Recognizing a basic and aromatic surface on a bacterial esterase

Arginine and lysine carry positive charges at the ends of long, partly nonpolar side chains. Where they lie beside aromatic rings, a binder faces a problem of both charge and packing. One such site belongs to a predicted α/β hydrolase-fold esterase from Chromobacterium violaceum.

Target sequence: MIAHSLGCIAVAHYAQCRPDRIAGALLVAPADVERAFVPAELMNFAPVPRHPLPFPSKIVASSNDPFCKTARAARLAGYWQAPITWLQHAGHINADSGHQQWEEGWPLLRQLAWRAQRHLESRTVASATG

Starting 93-residue minibinder: GEEMLDAFSAEVRALAARLGVEEIEEPPKPDEDDPDWVNVEFPIPLSALPRLRAAVRSFKAALDRRGYRAFASLLPNSDDPDSKNLLLVQVKQ

Predicted structure:
Amino acid sequence: MIAHSLGCIAVAHYAQCRPDRIAGALLVAPADVERAFVPAELMNFAPVPRHPLPFPSKIVASSNDPFCKTARAARLAGYWQAPITWLQHAGHINADSGHQQWEEGWPLLRQLAWRAQRHLESRTVASATG
Amino acid sequence: GEEMLDAFSAEVRALAARLGVEEIEEPPKPDEDDPDWVNVEFPIPLSALPRLRAAVRSFKAALDRRGYRAFASLLPNSDDPDSKNLLLVQVKQ
């Protein structure tokens, strides 16, 4: 699964209800829904989940994302136990920031896909023995 | 609290020493958006990267024994010649 911005927060919430539906997640430019002056339509996403995600995950964050300070993104990585990869000056990592063809994304997706497959195999073995 | 800040500062200095960092120029500061958290960041030499995982594990374990939750993240450094060498450390009581 690949999620961007607010979608990263939605994936984290969905994982609380349906951890079995996600094999792995690439979480790109998570939005900080707990910062000051968040639009009212985003407040329903707070508080963000503060527990490990039950599947392999990786965060990709930008050093100058206007929607999430570096310390906040790093803290999400800590809560979710999702390793974080940083892009310098990548804005919000979207088409407007010039990331329509994102060269560093492919190795991250390949690595995450491999980890997700091993996670599914582990889950299947545990279910068979239990 | 002040006890948490003293413990954090002591463990951060120990972490820095393990990574070959003699001085940390900026003191630990409360997080602007969540003041229950205290942050510090400092550059580390690239030669410290092989030791980083073990050093962070020891740092987190020491704070955990005192009941404090800590995170460490390697960030890009805006003053790069050594991109992704800025270590951010965060603690909460």
């Amino acid at each position: 699964m690949i999620a961007h911005s607010l979608g990263c927060i939605a994936v984290a919430h969905y994982a609380q209800c349906r951890p079995d539906r996600i094999a792995g997640a690439l979480l790109v430019a998570p939005a900080d829904v707990e910062r000051a002056f968040v639009p009212a339509e985003l407040m329903n996403f707070a508080p963000v989940p503060r527990h490990p995600l039950p599947f392999p995950s990786k965060i990709v964050a930008s050093s100058n994302d206007p929607f999430c300070k570096t310390a906040r993104a790093a803290r999400l990585a800590g809560y979710w136990q999702a390793p974080i990869t940083w892009l310098q000056h990548a804005g919000h990592i979207n088409a407007d920031s010039g990331h329509q063809q994102w060269e560093e994304g492919w190795p991250l997706l390949r690595q995450l896909a491999w980890r997700a497959q091993r996670h599914l195999e582990s889950r299947t073995v545990a279910s068979a023995t239990g | 609290g002040e006890e948490m800040l003293d413990a954090f500062s002591a463990e951060v200095r120990a972490l820095a020493a393990r990574l070959g960092v003699e001085e940390i120029e900026e003191p630990p500061k409360p997080d602007e958006d969540d003041p229950d958290w205290v942050n510090v960041e400092f550059p580390i030499p690239l030669s410290a990267l092989p030791r980083l995982r073990a050093a962070v594990r020891s740092f987190k374990a020491a704070l955990d024994r005192r009941g404090y939750r800590a995170f460490a993240s390697l960030l890009p450094n805006s003053d790069d010649p050594d991109s992704k060498n800025l270590l951010l450390v965060q603690v909460k009581q």

The binder lays three strands and nearby loops against a target helix bearing R75 and Y79 and a target strand bearing W86. All structures and outcomes here are computed rather than measured. Each mutant is made from the running best, initially the starting design, and its mutations are discarded unless stated otherwise. Mutations always refer to the binder.

(1) For Q90→K, computed binding is essentially unaltered. In the third strand, Q90 hydrogen-bonds to target R75 and the backbone of A71, whereas lysine finds no stable partner. Binder D31 also loses its salt bridge to R75, but new contacts, including a hydrogen bond from binder S73 to target W86, may compensate.

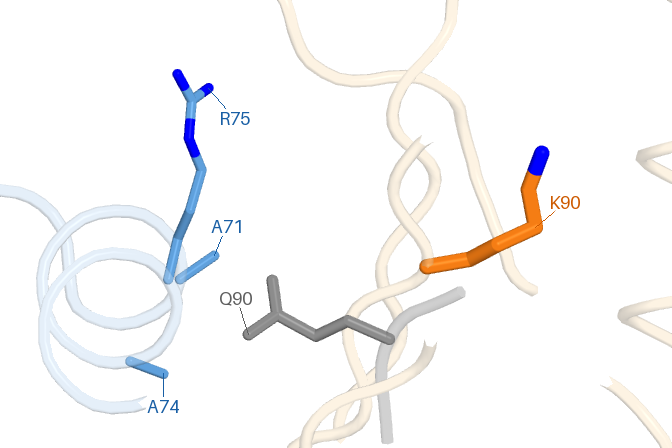
Q90→K beside target A71, A74 and R75, with the old side chain gray, the new one orange and target residues blue. The close-ups each come from a single predicted structure, whose polar contacts are dashed; only those that persist from model to model count as bonds in the text.

(2) After F71→L, predicted binding is reduced. The second-strand phenylalanine rests against target R75, G78 and Y79, and the mutant cannot be placed reliably. A broad, flat ring probably covers the opening left by glycine better than leucine can.

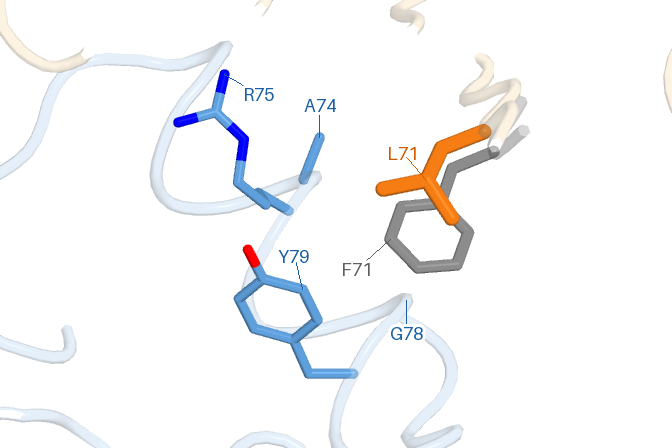
F71→L beside target R75, G78 and Y79.

(3) The D31→A + W37→E mutant is modelled to engage the target less strongly than the running best, with an uncertain binding geometry. Loop residue D31 loses the charge that pairs with target R75, and first-strand W37 loses the ring that lies on R75 and Y79. Either loss could be responsible.

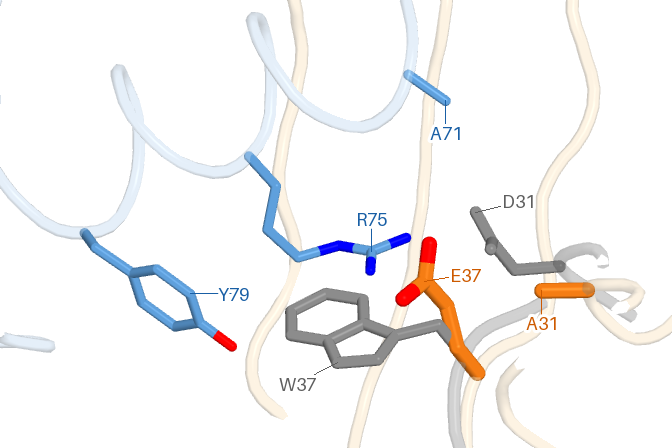
D31→A + W37→E laid onto the earlier pose, near target A71, R75 and Y79.

(4) The calculation for D34→I + S73→E gives much weaker binding and no dependable arrangement. Loop residue D34 only grazes target R72 and R75, as second-strand S73 does A74. Such slight contacts do not explain the loss, though removing an acid near arginines or crowding the strand might contribute.

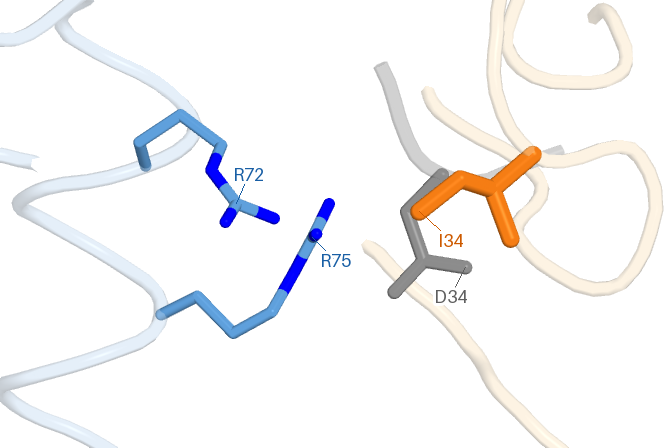
D34→I laid onto the earlier pose, near target R72 and R75.

(5) Binding after D33→H + L75→I is predicted to fall sharply, leaving the binder's position unresolved. Loop residue D33 forms a salt bridge with target K69, despite lying near the target's acidic D32. Second-strand L75 packs against target T70 and W86. The lost charge, isoleucine's different branching, or both may be at fault.

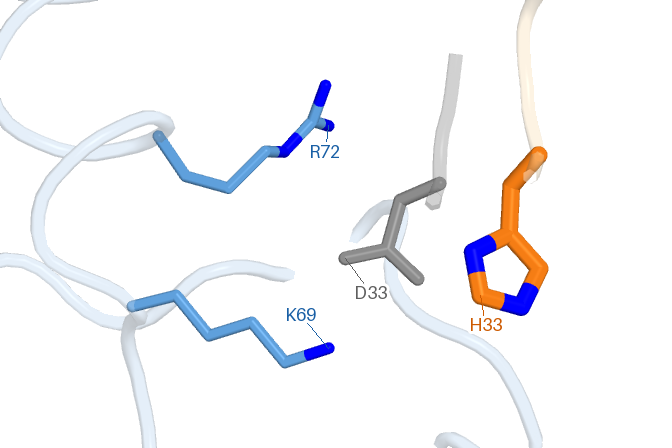
D33→H laid onto the earlier pose, near target K69 and R72.

(6) With D34→K + R69→Y, the binder is expected to hold the target far less strongly, and no convincing complex emerges. Second-strand R69 merely brushes target R50 and Y79. Lysine at 34 could be repelled by target R72 and R75, but the tyrosine's effect cannot be separated out.

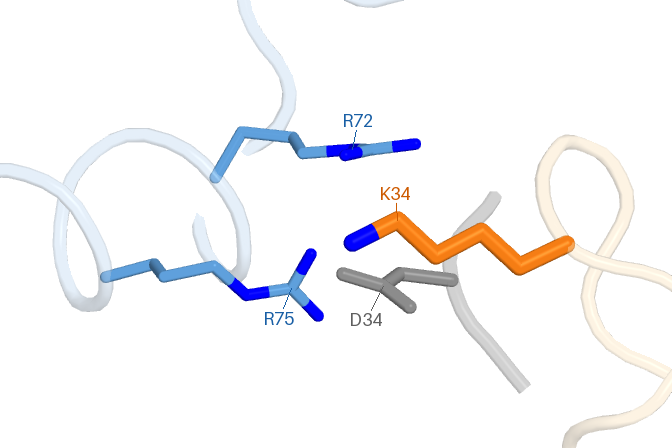
D34→K near target R72 and R75.

(7) For Q90→A, computed binding is much weaker, with no trustworthy placement. Alanine cannot make glutamine's hydrogen bonds to target A71 and R75. Since lysine also lacks them and is tolerated, side-chain length may matter more than those particular bonds.

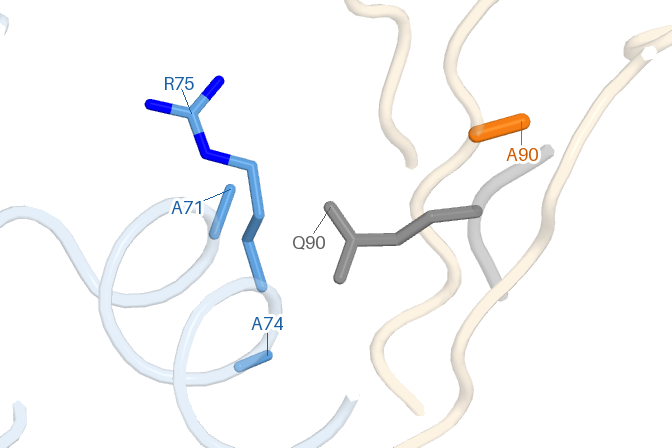
Q90→A beside target A71, A74 and R75.

(8) After W37→D, predicted binding declines and the geometry becomes doubtful. Aspartate might seem a natural partner for target R75, but it offers little of tryptophan's surface for packing on R75 and Y79. Together with the earlier glutamate mutant, this suggests that the position favors nonpolar contact over an acid.

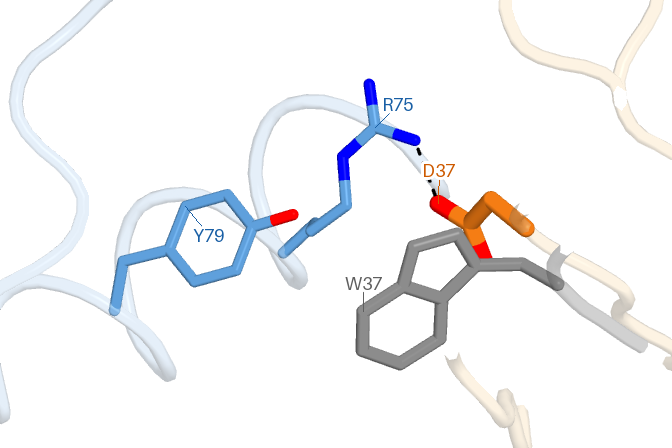
W37→D near target R75 and Y79.

(9) The R69→E + S78→D mutant is modelled to bind about as strongly as the running best. Two glancing contacts become firmer: E69 packs against target Y79, and loop residue D78 hydrogen-bonds to target Q88. Binder W37 meanwhile loses contact with Y79, which may offset these gains.

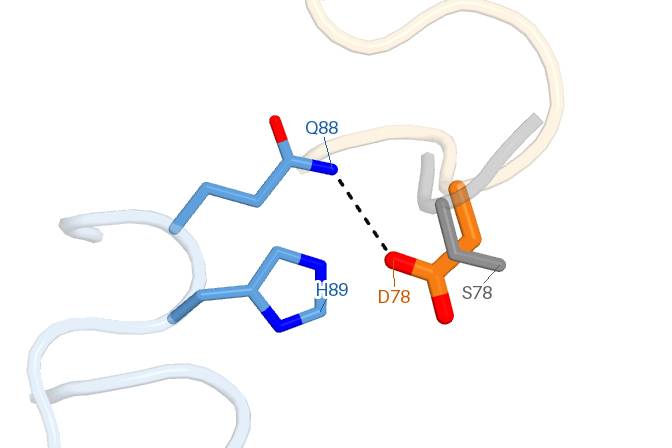
S78→D beside target Q88 and H89.

(10) The calculation for N39→S + Q90→A gives much weaker binding, without a settled orientation. First-strand N39 is only marginally in contact with target A71 and R75. Q90→A alone causes a large drop, so serine need not be blamed, but it provides no rescue.

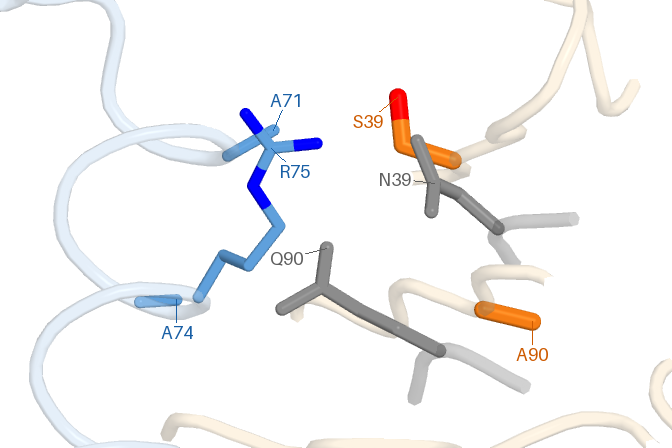
N39→S + Q90→A near target A71, A74 and R75.

(11) Binding after E32→D is predicted to stay about the same. Shortening this loop acid by one carbon reduces its salt bridge with target K69 to a faint contact. That bridge seems dispensable, perhaps because binder D33 also pairs with K69.

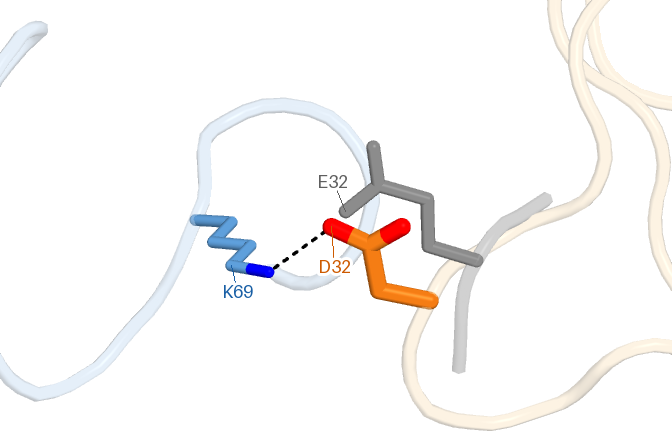
E32→D near target K69.

(12) With V91→E, the binder is expected to engage the target more strongly, and this mutant becomes the running best. The third-strand valine has no lasting target contact, whereas glutamate packs against target Y79 and hydrogen-bonds to it. Its reach and charge plausibly suit a tyrosine beside arginines.

Elsewhere, binder N39, S73 and L87 gain contacts with target A71, W86 and T70, respectively, while the D31 bridge to R75 and the packing of binder L88 on A71 disappear. The benefit may therefore be spread across the interface.

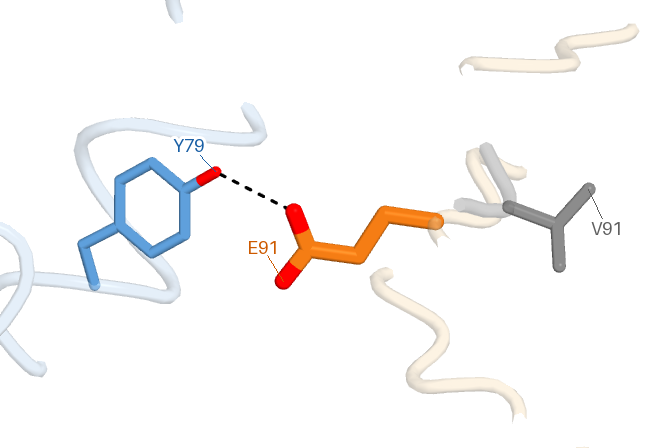
V91→E beside target Y79, with the old binder laid onto the new pose.

(13) For S78→P + D82→G, computed binding is little altered. Proline trades serine's hydrogen bond to target Q88 in the running best for packing on the same residue. Loop position 82 makes no steady contact in either form. Both positions appear tolerant.

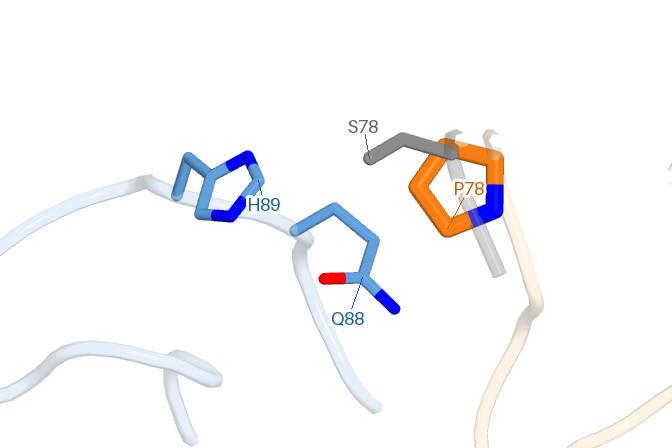
S78→P beside target Q88 and H89.

(14) After K92→R, predicted binding is effectively unchanged. The charge at this third-strand position is conserved, and neither side chain engages the target consistently.

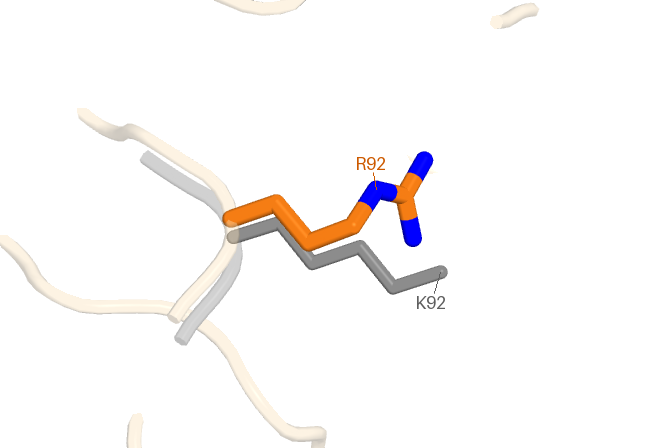
K92→R, with no target residue close enough to be drawn.

(15) The W37→L + N85→K mutant is modelled to bind far more strongly, and both mutations join V91→E in the running best. Tryptophan by now packs only on target R75, while leucine touches both R72 and R75, probably fitting against their hydrocarbon stems. Third-strand position 85 has no steady target contact before or after. Leucine is thus the more evident explanation, but neither mutation is tested alone.

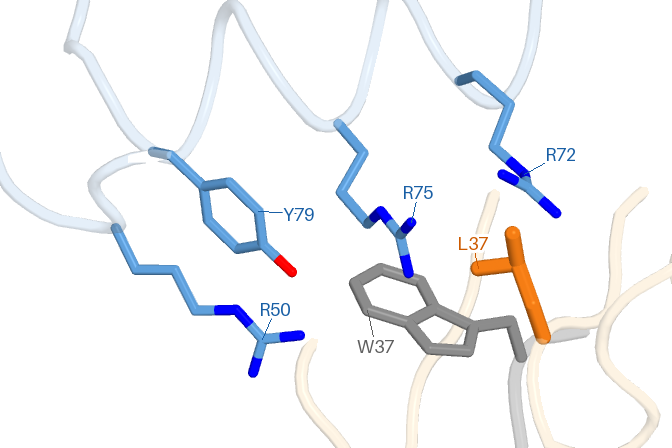
W37→L near target R50, R72, R75 and Y79.

(16) The calculation for S73→N + L75→H gives much weaker binding. Both positions still pack against target W86, and asparagine preserves serine's hydrogen bond to it, so the contacts do not account for the drop. Extra bulk at 73 or polarity at 75 may fit the indole ring less well.

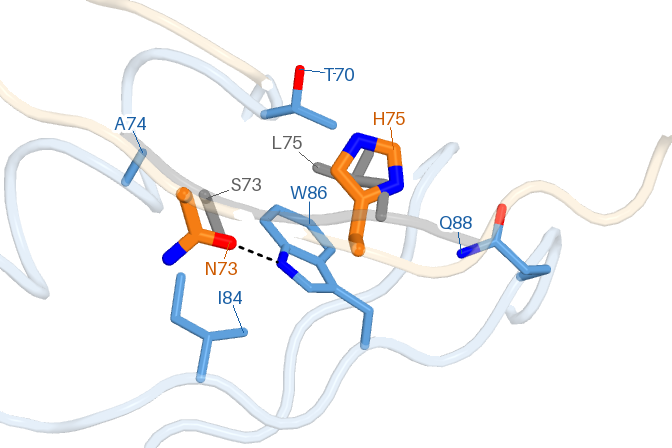
S73→N + L75→H near target T70, I84 and W86.

(17) Binding after R69→S is predicted to be roughly unchanged. Arginine packs against target Y79 in the running best, and serine gives up that contact. It apparently contributes little, consistent with the earlier tolerance of glutamate here.

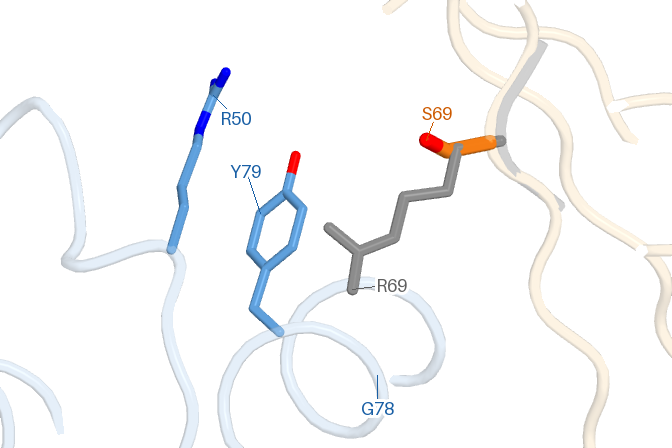
R69→S near target R50, G78 and Y79.

(18) With L74→I + E91→I, the binder is expected to engage the target far less strongly, and its placement is unreliable. Second-strand L74 only skims target W86. E91, in the running best, forms a salt bridge with target R75 besides bonding to and packing on Y79. Losing those polar interactions is a likely cause, although L74→I may contribute.

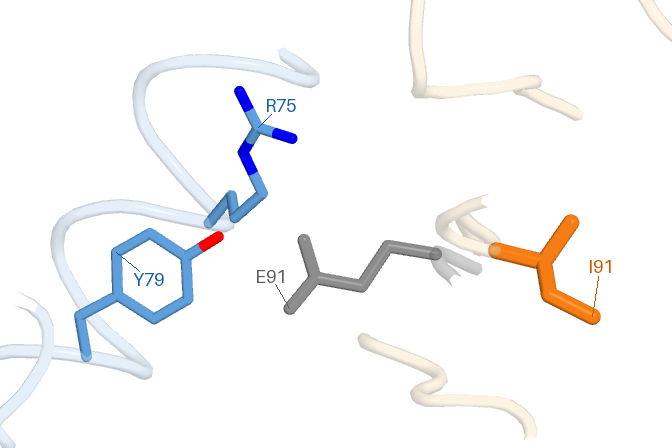
E91→I laid onto the earlier pose, near target R75 and Y79.

The best design overall is mutant 15, carrying W37→L + N85→K + V91→E. Its interface is modelled with confidence, and its predicted binding is far stronger than that of the starting design.

Final sequence: GEEMLDAFSAEVRALAARLGVEEIEEPPKPDEDDPDLVNVEFPIPLSALPRLRAAVRSFKAALDRRGYRAFASLLPNSDDPDSKKLLLVQEKQ

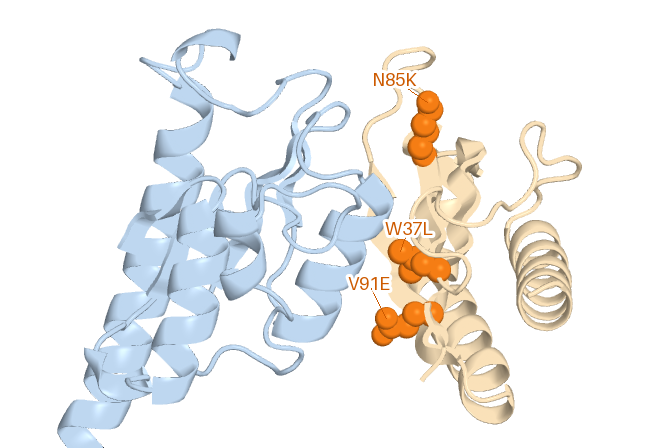
The final complex, with the target pale blue, the binder pale orange and side chains that differ from the start as orange spheres.

Against the target's helix, the predictions favor a flat aromatic ring at binder position 71, covering R75, G78 and Y79, and glutamate at 91, reaching R75 and Y79. They favor leucine at 37, against R72 and R75, although its gain comes in company with K85. Position 90 appears to need a long side chain such as glutamine or lysine.

Around this center, the favored design sets binder S73, L75 and P76 against target W86, and loop acids D31 and E32 against target R72 and K69. Binder positions 69, 78, 82 and 92 allow some variation.

The predictions most clearly disfavor alanine at 90, leucine at 71 and aspartate at 37. Paired mutations also advise caution about removing the acids at 33, 34 and 91 or altering S73 and L75. Even on this basic surface, an added acid is favored only in the right place, and nonpolar packing appears to matter alongside charge.